# Editing a minibinder against the flagellar rod protein FlgC

The target was the flagellar basal-body rod protein FlgC from an unclassified Caulobacter.

Target sequence: MSKIGHGDGGGAAIAASALRAQQGRMRVIAENMANANSTGSTPGAEPYRRQIPVFEVKDLGEGQGVEMSRVRPDPSPFPKAYEPGHPAADAAGYVLTPNVNGLAEGLDMKQAMRAYEANLNVLENLDAMEKSTLSLLDKT

Starting binder: MDLLEKLAEETEKAILRMAKMAEKAEKREDDDDDDFSATADILQAARFMVRIWMRLHRLLARKRKRKKKGKDDDDDE

Modelled complex:
Amino acid sequence: MSKIGHGDGGGAAIAASALRAQQGRMRVIAENMANANSTGSTPGAEPYRRQIPVFEVKDLGEGQGVEMSRVRPDPSPFPKAYEPGHPAADAAGYVLTPNVNGLAEGLDMKQAMRAYEANLNVLENLDAMEKSTLSLLDKT
Amino acid sequence: MDLLEKLAEETEKAILRMAKMAEKAEKREDDDDDDFSATADILQAARFMVRIWMRLHRLLARKRKRKKKGKDDDDDE
């Protein structure tokens, strides 16, 4: 039995899985960026903790794609800022702040956007190839 | 087609979530923080995703038109 269609279908499925993974990545990065200044409300309370997407290989039947299977917390320590009047300041006047580096998150976002666009280009190229093939077979 | 429809739907939801995150970032942003603007970066990503969402829908429309054209040719014959 011929499997010729699997290659074309597999390529689209692989690219689509990568698009979904990059969407999830972008969402996690945006959440980190939006909470980069989200401190706690009581003395010594933990602030927002940076989230890290976890990617796993997904068997699509015709090939191996990728999915963002879960999100895990970044275990790195919280930086401290001296703000003794802050509601979350401890007895020494220090506030725990999120372990989010805004510039690093911004660079990660740009990388995710590039990967997203690259995978969409693949889907568009596959569609253009299909259109060209059908155009050659078109009776009208 | 079902795969692209799902992807376009998920992209739309992601755009809405990012718009909400930008709003949240704006409310929490320190006016004195000149080196970083989470709101601007998130909005830029959201606008990028809108452009991608439009490209996905254009792709869907082309595929639906080709499928409908094939069906109409069969019906007309």

Every structure and binding change described here came from computer prediction, not from measurement.

## Trial 1: R17E

R17E gave a predicted gain and became the incumbent. In the binder's first helix, Arg17 had lain against the target's Arg27, putting like charges together. Glu17 kept the contact and formed a salt bridge, so replacing repulsion with attraction probably explained the improvement.

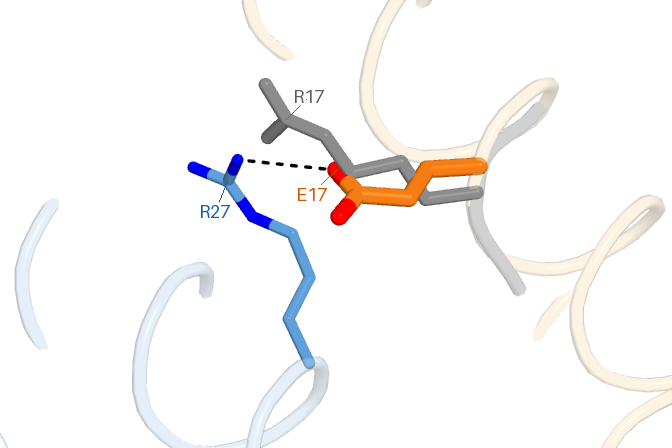
R17E beside target Arg27, with the old side chain gray, the new one orange and target residues blue. Each close-up shows one of several predicted models, with close polar atoms joined by dashes; the text counts only contacts that most of the models share.

## Trial 2: A14F + M21L + R28T

A14F + M21L + R28T brought a predicted gain and was carried forward. In the first helix, Ala14 had reached only the target's Gln23, whereas Phe14 also covered Met26 and Arg27. Leu21 added target Ala34 to methionine's contacts with Ala30 and Glu31, while Thr28 gave up arginine's hydrogen bond to target Ser38. Broader nonpolar packing was a plausible cause, though no edit was isolated.

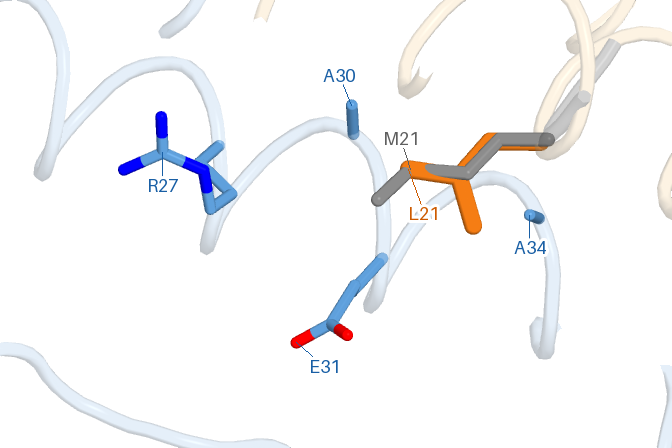
M21L with target Arg27, Ala30, Glu31 and Ala34.

## Trial 3: E9Q + L16P + A38M

E9Q + L16P + A38M left predicted binding essentially unchanged, and the incumbent stayed. Binder positions 9 and 16 had no lasting contact with FlgC before or after, although proline generally strains a helix. In the second helix, Met38 extended alanine's contact with target Met33 to Ala36 and Gly102, without net benefit.

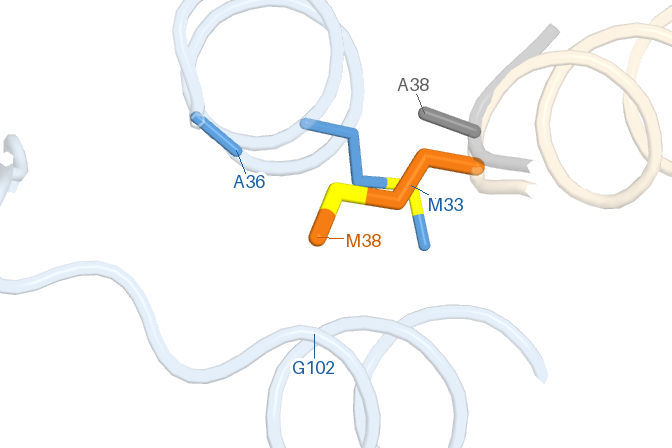
A38M with target Met33, Ala36 and Gly102.

## Trial 4: L3R

L3R made no appreciable difference to predicted binding and was dropped. Near the binder's N-terminus, Leu3 had rested on the target's Ala13 and Ala16. Arg3 lost Ala16 but formed a salt bridge with target Glu62, perhaps an even trade.

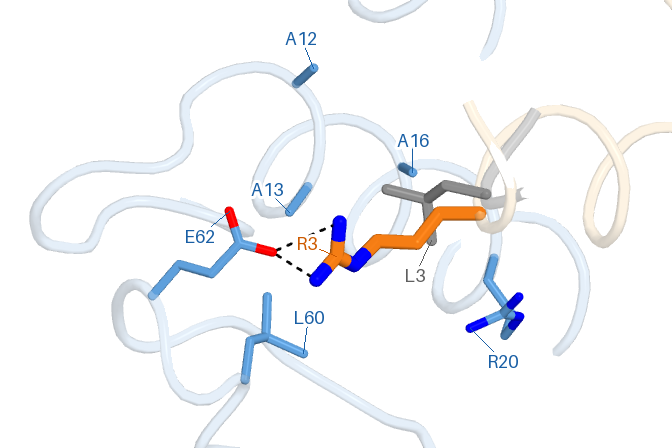
L3R with target Ala12, Ala13, Ala16, Arg20, Leu60 and Glu62.

## Trial 5: L3M

L3M was also neutral in the prediction and was not kept. Methionine met the same target residues as leucine, Ala13 and Ala16, as expected from a similarly sized nonpolar side chain.

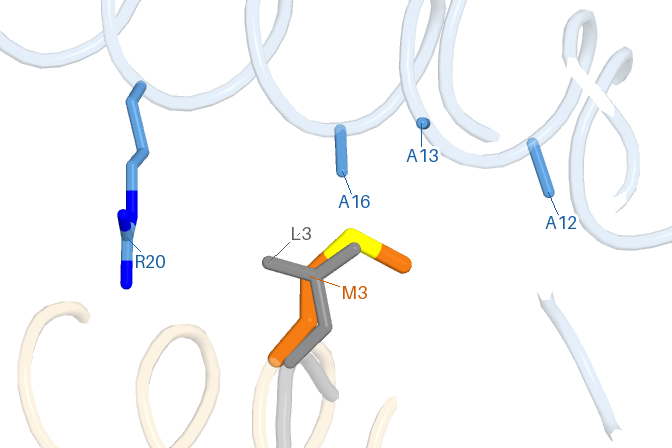
L3M with target Ala12, Ala13, Ala16 and Arg20.

## Trial 6: F36Y + F48K + L56V

F36Y + F48K + L56V produced a predicted loss and was discarded. In the second helix, Lys48 retained phenylalanine's contacts with target Met113 and Glu117, adding a salt bridge to the latter. Loop residue Tyr36 exchanged a faint contact with target Leu103 for a hydrogen bond to the Gly102 backbone, and Val56 lost leucine's light touch on target Tyr116. The new polar bonds may not have repaid the reduced nonpolar surface.

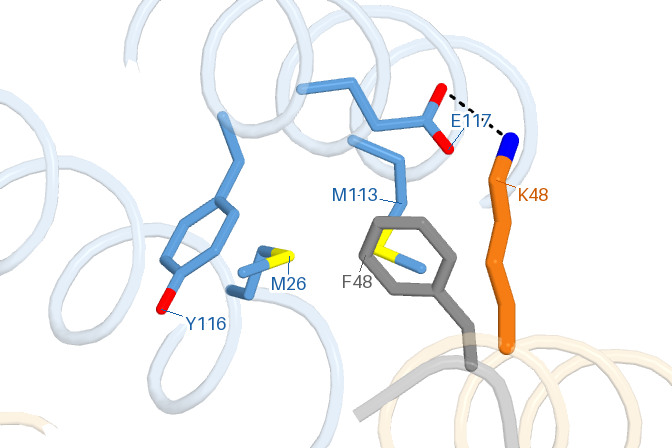
F48K with target Met26, Met113, Tyr116 and Glu117.

## Trial 7: Q44K

With Q44K, predicted binding held level and the incumbent remained. Gln44, in the second helix, had only grazed the target's Lys110 and Met113, and lysine made no lasting contact, so little was at stake.

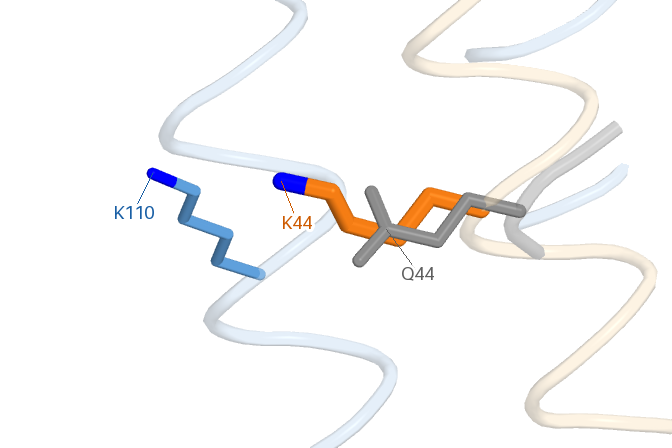
Q44K near target Lys110.

## Trial 8: F48E + R55Y + K63L

F48E + R55Y + K63L caused a large predicted loss and was set aside. Glu48 replaced aromatic packing with a negative charge beside target Glu117. Tyr55 lay against target Leu120 and Glu124 but lacked arginine's salt bridges to Glu117 and Glu124 and its hydrogen bond to Asn121. Leu63 abandoned lysine's bridges to target Asp127 and Glu130. Together, the edits probably left the second helix poorly matched to this acidic stretch.

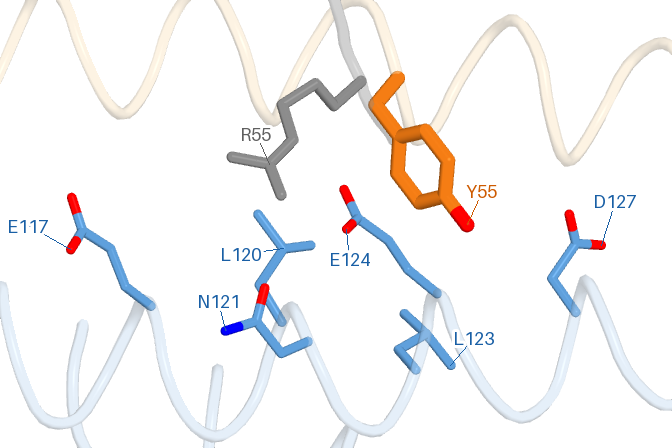
R55Y with target Glu117, Leu120, Asn121, Leu123, Glu124 and Asp127.

## Trial 9: L4Y + T11A + L60V

A predicted gain followed L4Y + T11A + L60V, which became the incumbent. The binder's Leu4 had made no regular contact, but the longer Tyr4 reached target Leu123. Ala11 brushed target Gln23 as threonine had, without touching Tyr116, and binder position 60 stayed out of the interface. The tyrosine's new packing was the most visible explanation, though it was not tested alone.

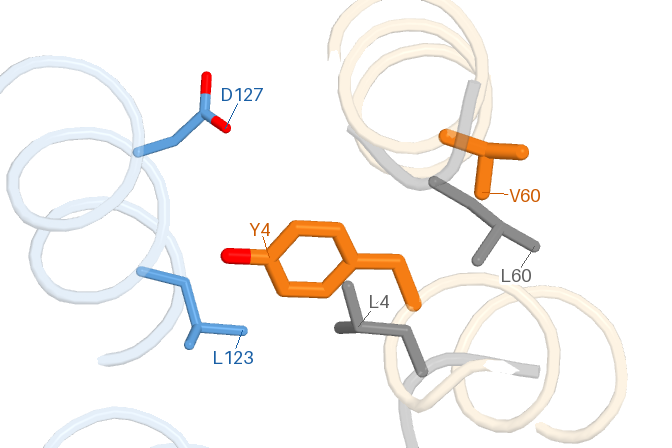
L4Y and L60V with target Leu123 and Asp127.

## Trial 10: E29G + I52V + R62S

E29G + I52V + R62S yielded neither a predicted gain nor a loss and was not adopted. Val52 preserved isoleucine's contacts with target Tyr116 and Leu120, and Ser62 replaced a salt bridge to target Asp127 with a hydrogen bond. Loop position 29 still only skimmed target Asn37. Keeping the same partners may have made the smaller side chains tolerable.

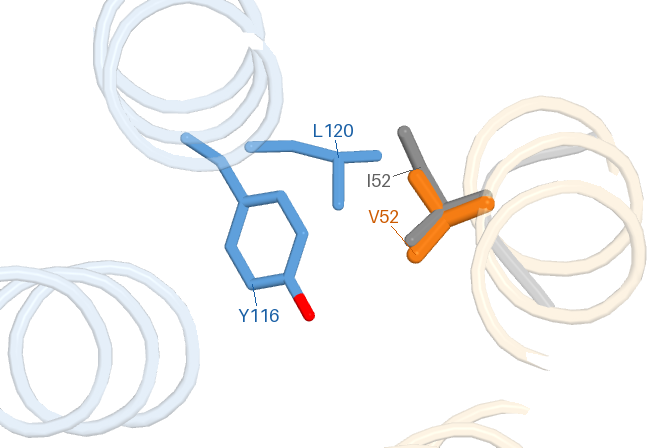
I52V with target Tyr116 and Leu120.

## Trial 11: L3M + A38M + Q44A

L3M + A38M + Q44A matched the incumbent in predicted binding without replacing it. Met3 sat on target Ala12 and Ala16, as leucine did in this incumbent, and Met38 again reached beyond target Met33 to Ala36 and Gly102. Ala44 swapped a marginal contact with target Lys110 for one with Met113.

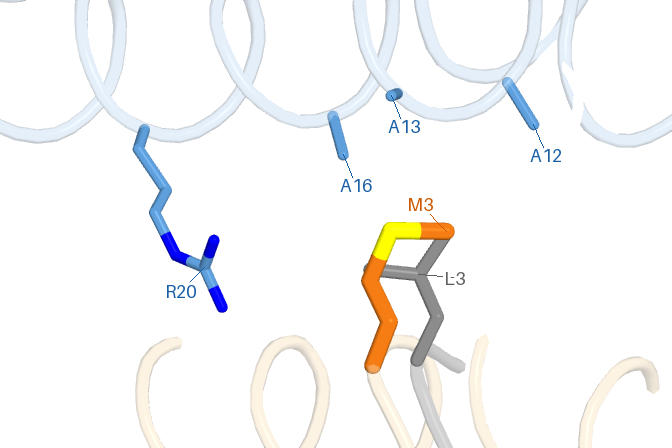
L3M with target Ala12, Ala13, Ala16 and Arg20.

## Trial 12: E10Q + A11M + M49F

E10Q + A11M + M49F led to a predicted loss and was dropped. Gln10 stayed against target Arg20 but lacked glutamate's salt bridge. Met11 reached target Tyr116, while Phe49 kept methionine's contact with target Met26 and exchanged Tyr116 for Met113. The binder's Phe48 also lost Tyr116. Either the missing charge pair or rearranged packing around that tyrosine could have been responsible.

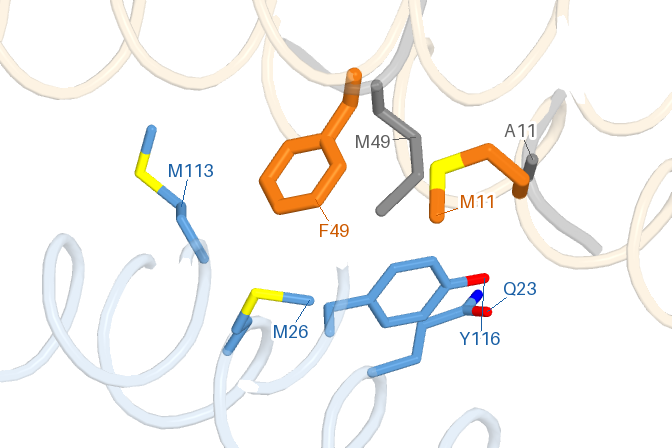
M49F and A11M with target Gln23, Met26, Met113 and Tyr116.

## Trial 13: F48A + M49R + R66H

F48A + M49R + R66H suffered a large predicted loss and was discarded. Where Phe48 had covered target Met113, Tyr116 and Glu117, alanine scarcely reached Met113. Arg49 kept methionine's partners, target Met26 and Tyr116, but brought charge into a largely nonpolar patch. His66 lost arginine's salt bridges to target Asp127 and Glu130. Any of these could have contributed.

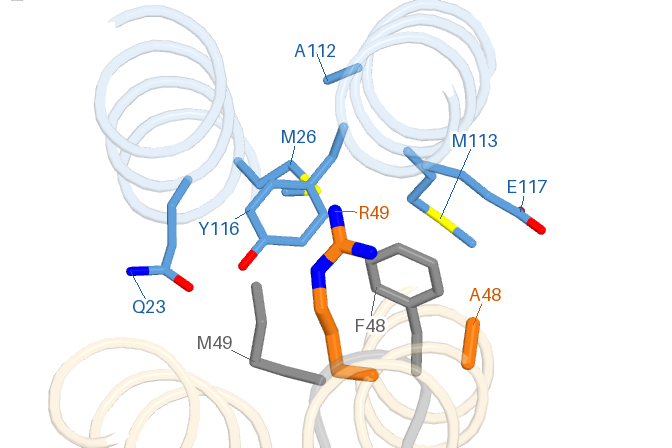
M49R and F48A with target Gln23, Met26, Ala112, Met113, Tyr116 and Glu117.

## Trial 14: A38M

On its own, A38M left predicted binding about the same and was not kept. Methionine once more added target Ala36 and Gly102 to the Met33 contact, suggesting that this site had room for a longer side chain but no need of one.

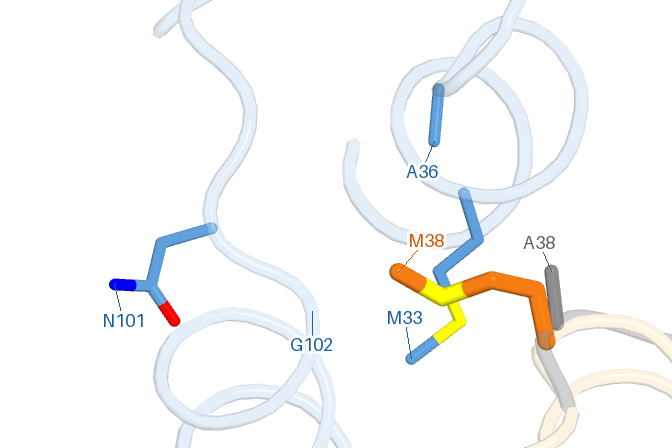
A38M with target Met33, Ala36, Asn101 and Gly102.

## Trial 15: M18S + F36I + I42R

The result of M18S + F36I + I42R was a large predicted loss, so the incumbent stood. Ser18 lost methionine's contact with target Ala30, and Ile36 lost phenylalanine's with target Leu103. Ile42 had covered target Ala30, Met33 and Ala34, but arginine only grazed the last two. The binder's Leu21, Lys24 and Ala25 also shed contacts, suggesting that this nonpolar end of the interface had loosened.

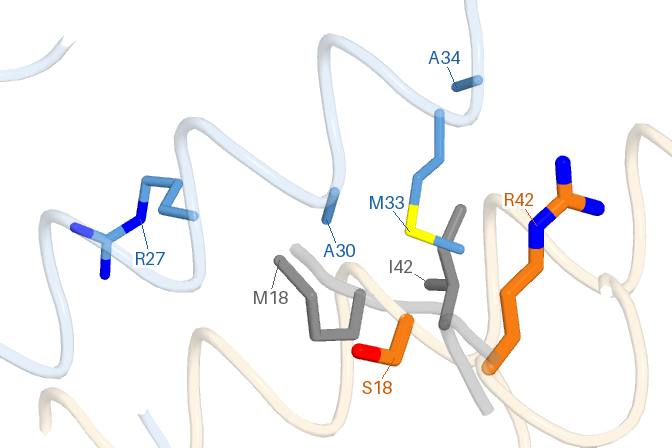
I42R and M18S with target Arg27, Ala30, Met33 and Ala34.

## Trial 16: L21F + D41E + R55S

L21F + D41E + R55S came out even in predicted binding and was not carried forward. Phe21 added target Arg27 to leucine's contacts, and Glu41 gained a salt bridge to target Lys110. Ser55 lost all of arginine's contacts, including its bridges to target Glu117 and Glu124. Either the additions compensated, or the binder's Arg55 mattered less than its contacts implied.

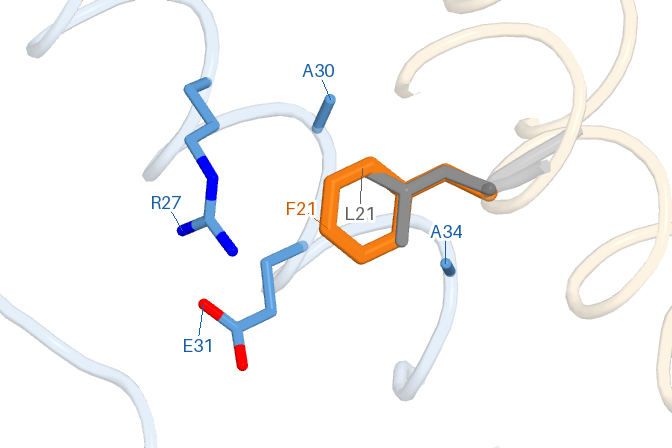
L21F with target Arg27, Ala30, Glu31 and Ala34.

## Trial 17: A11R + F14K + R55H

A11R + F14K + R55H incurred a large predicted loss and was dropped. The binder could not be placed reliably, so the new contacts were unknown. The edits removed the Phe14 ring from target Gln23, Met26 and Arg27, and took Arg55 from its acidic partners. They also put two positive charges near the target's Arg20 and Arg27, where repulsion was plausible.

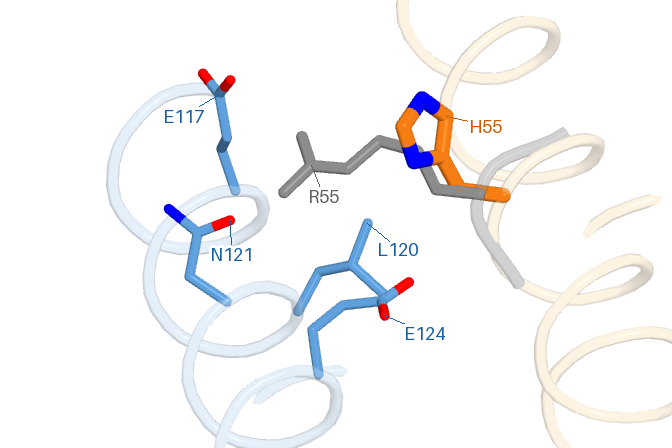
R55H with target Glu117, Leu120, Asn121 and Glu124.

## Trial 18: K67N

K67N had no clear effect on predicted binding, and the incumbent was retained. Neither side chain, late in the second helix, engaged FlgC consistently. A hydrogen bond appeared elsewhere, between binder Tyr4 and target Asp127, without evident benefit.

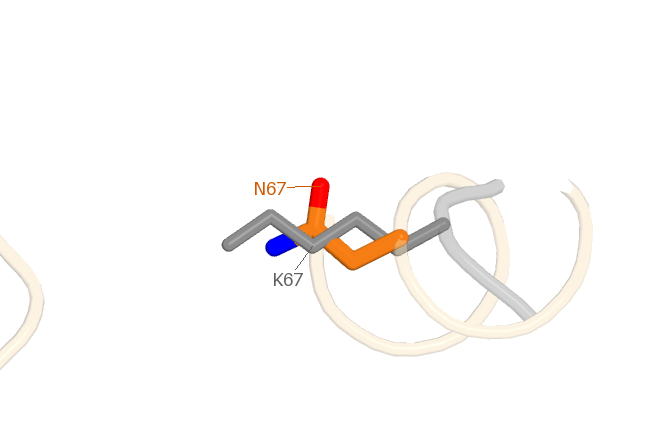
K67N, with no target residue close enough to be drawn.

## The resulting design

The best design came from trial 9 and carried L4Y + T11A + A14F + R17E + M21L + R28T + L60V. It showed a large predicted gain over the start, with a confidently modelled interface.

Final binder: MDLYEKLAEEAEKFILEMAKLAEKAEKTEDDDDDDFSATADILQAARFMVRIWMRLHRLVARKRKRKKKGKDDDDDE

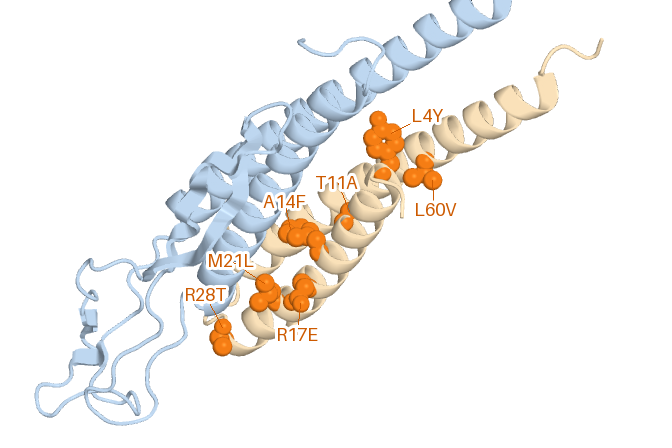
The final complex, with the target pale blue, the binder pale orange and side chains that differ from the start as orange spheres.

## What FlgC wanted from a binder

The predictions favored nonpolar coverage of two target helices, although most evidence came from combined edits. The binder's Phe14, Met18, Leu21 and Ile42 covered the stretch from target Gln23 to Ala34. Binder Phe48, Met49 and Ile52 covered target Met113, Tyr116 and Leu120, with Tyr4 reaching Leu123. Every trial that replaced Phe48 or Met49 gave a predicted loss, whereas valine at 52 and phenylalanine at 21 were tolerated. Position 11 fared best when small.

Around this core, the predictions favored complementary charge. Binder Glu10 paired with target Arg20, and glutamate at 17 outperformed arginine beside target Arg27, although that bridge was not among the final design's steady contacts. The binder's Arg55, Arg62 and Arg66 faced the acidic run from target Glu117 to Glu130, but serine replaced either of the first two in neutral combinations. Edits at binder positions 3, 38, 44 and 67 changed little.

The changes to avoid, on these predictions, were shrinking or charging the nonpolar core, particularly binder positions 14, 18, 42, 48 and 49, and placing like charges beside the target's Arg27 or Glu117.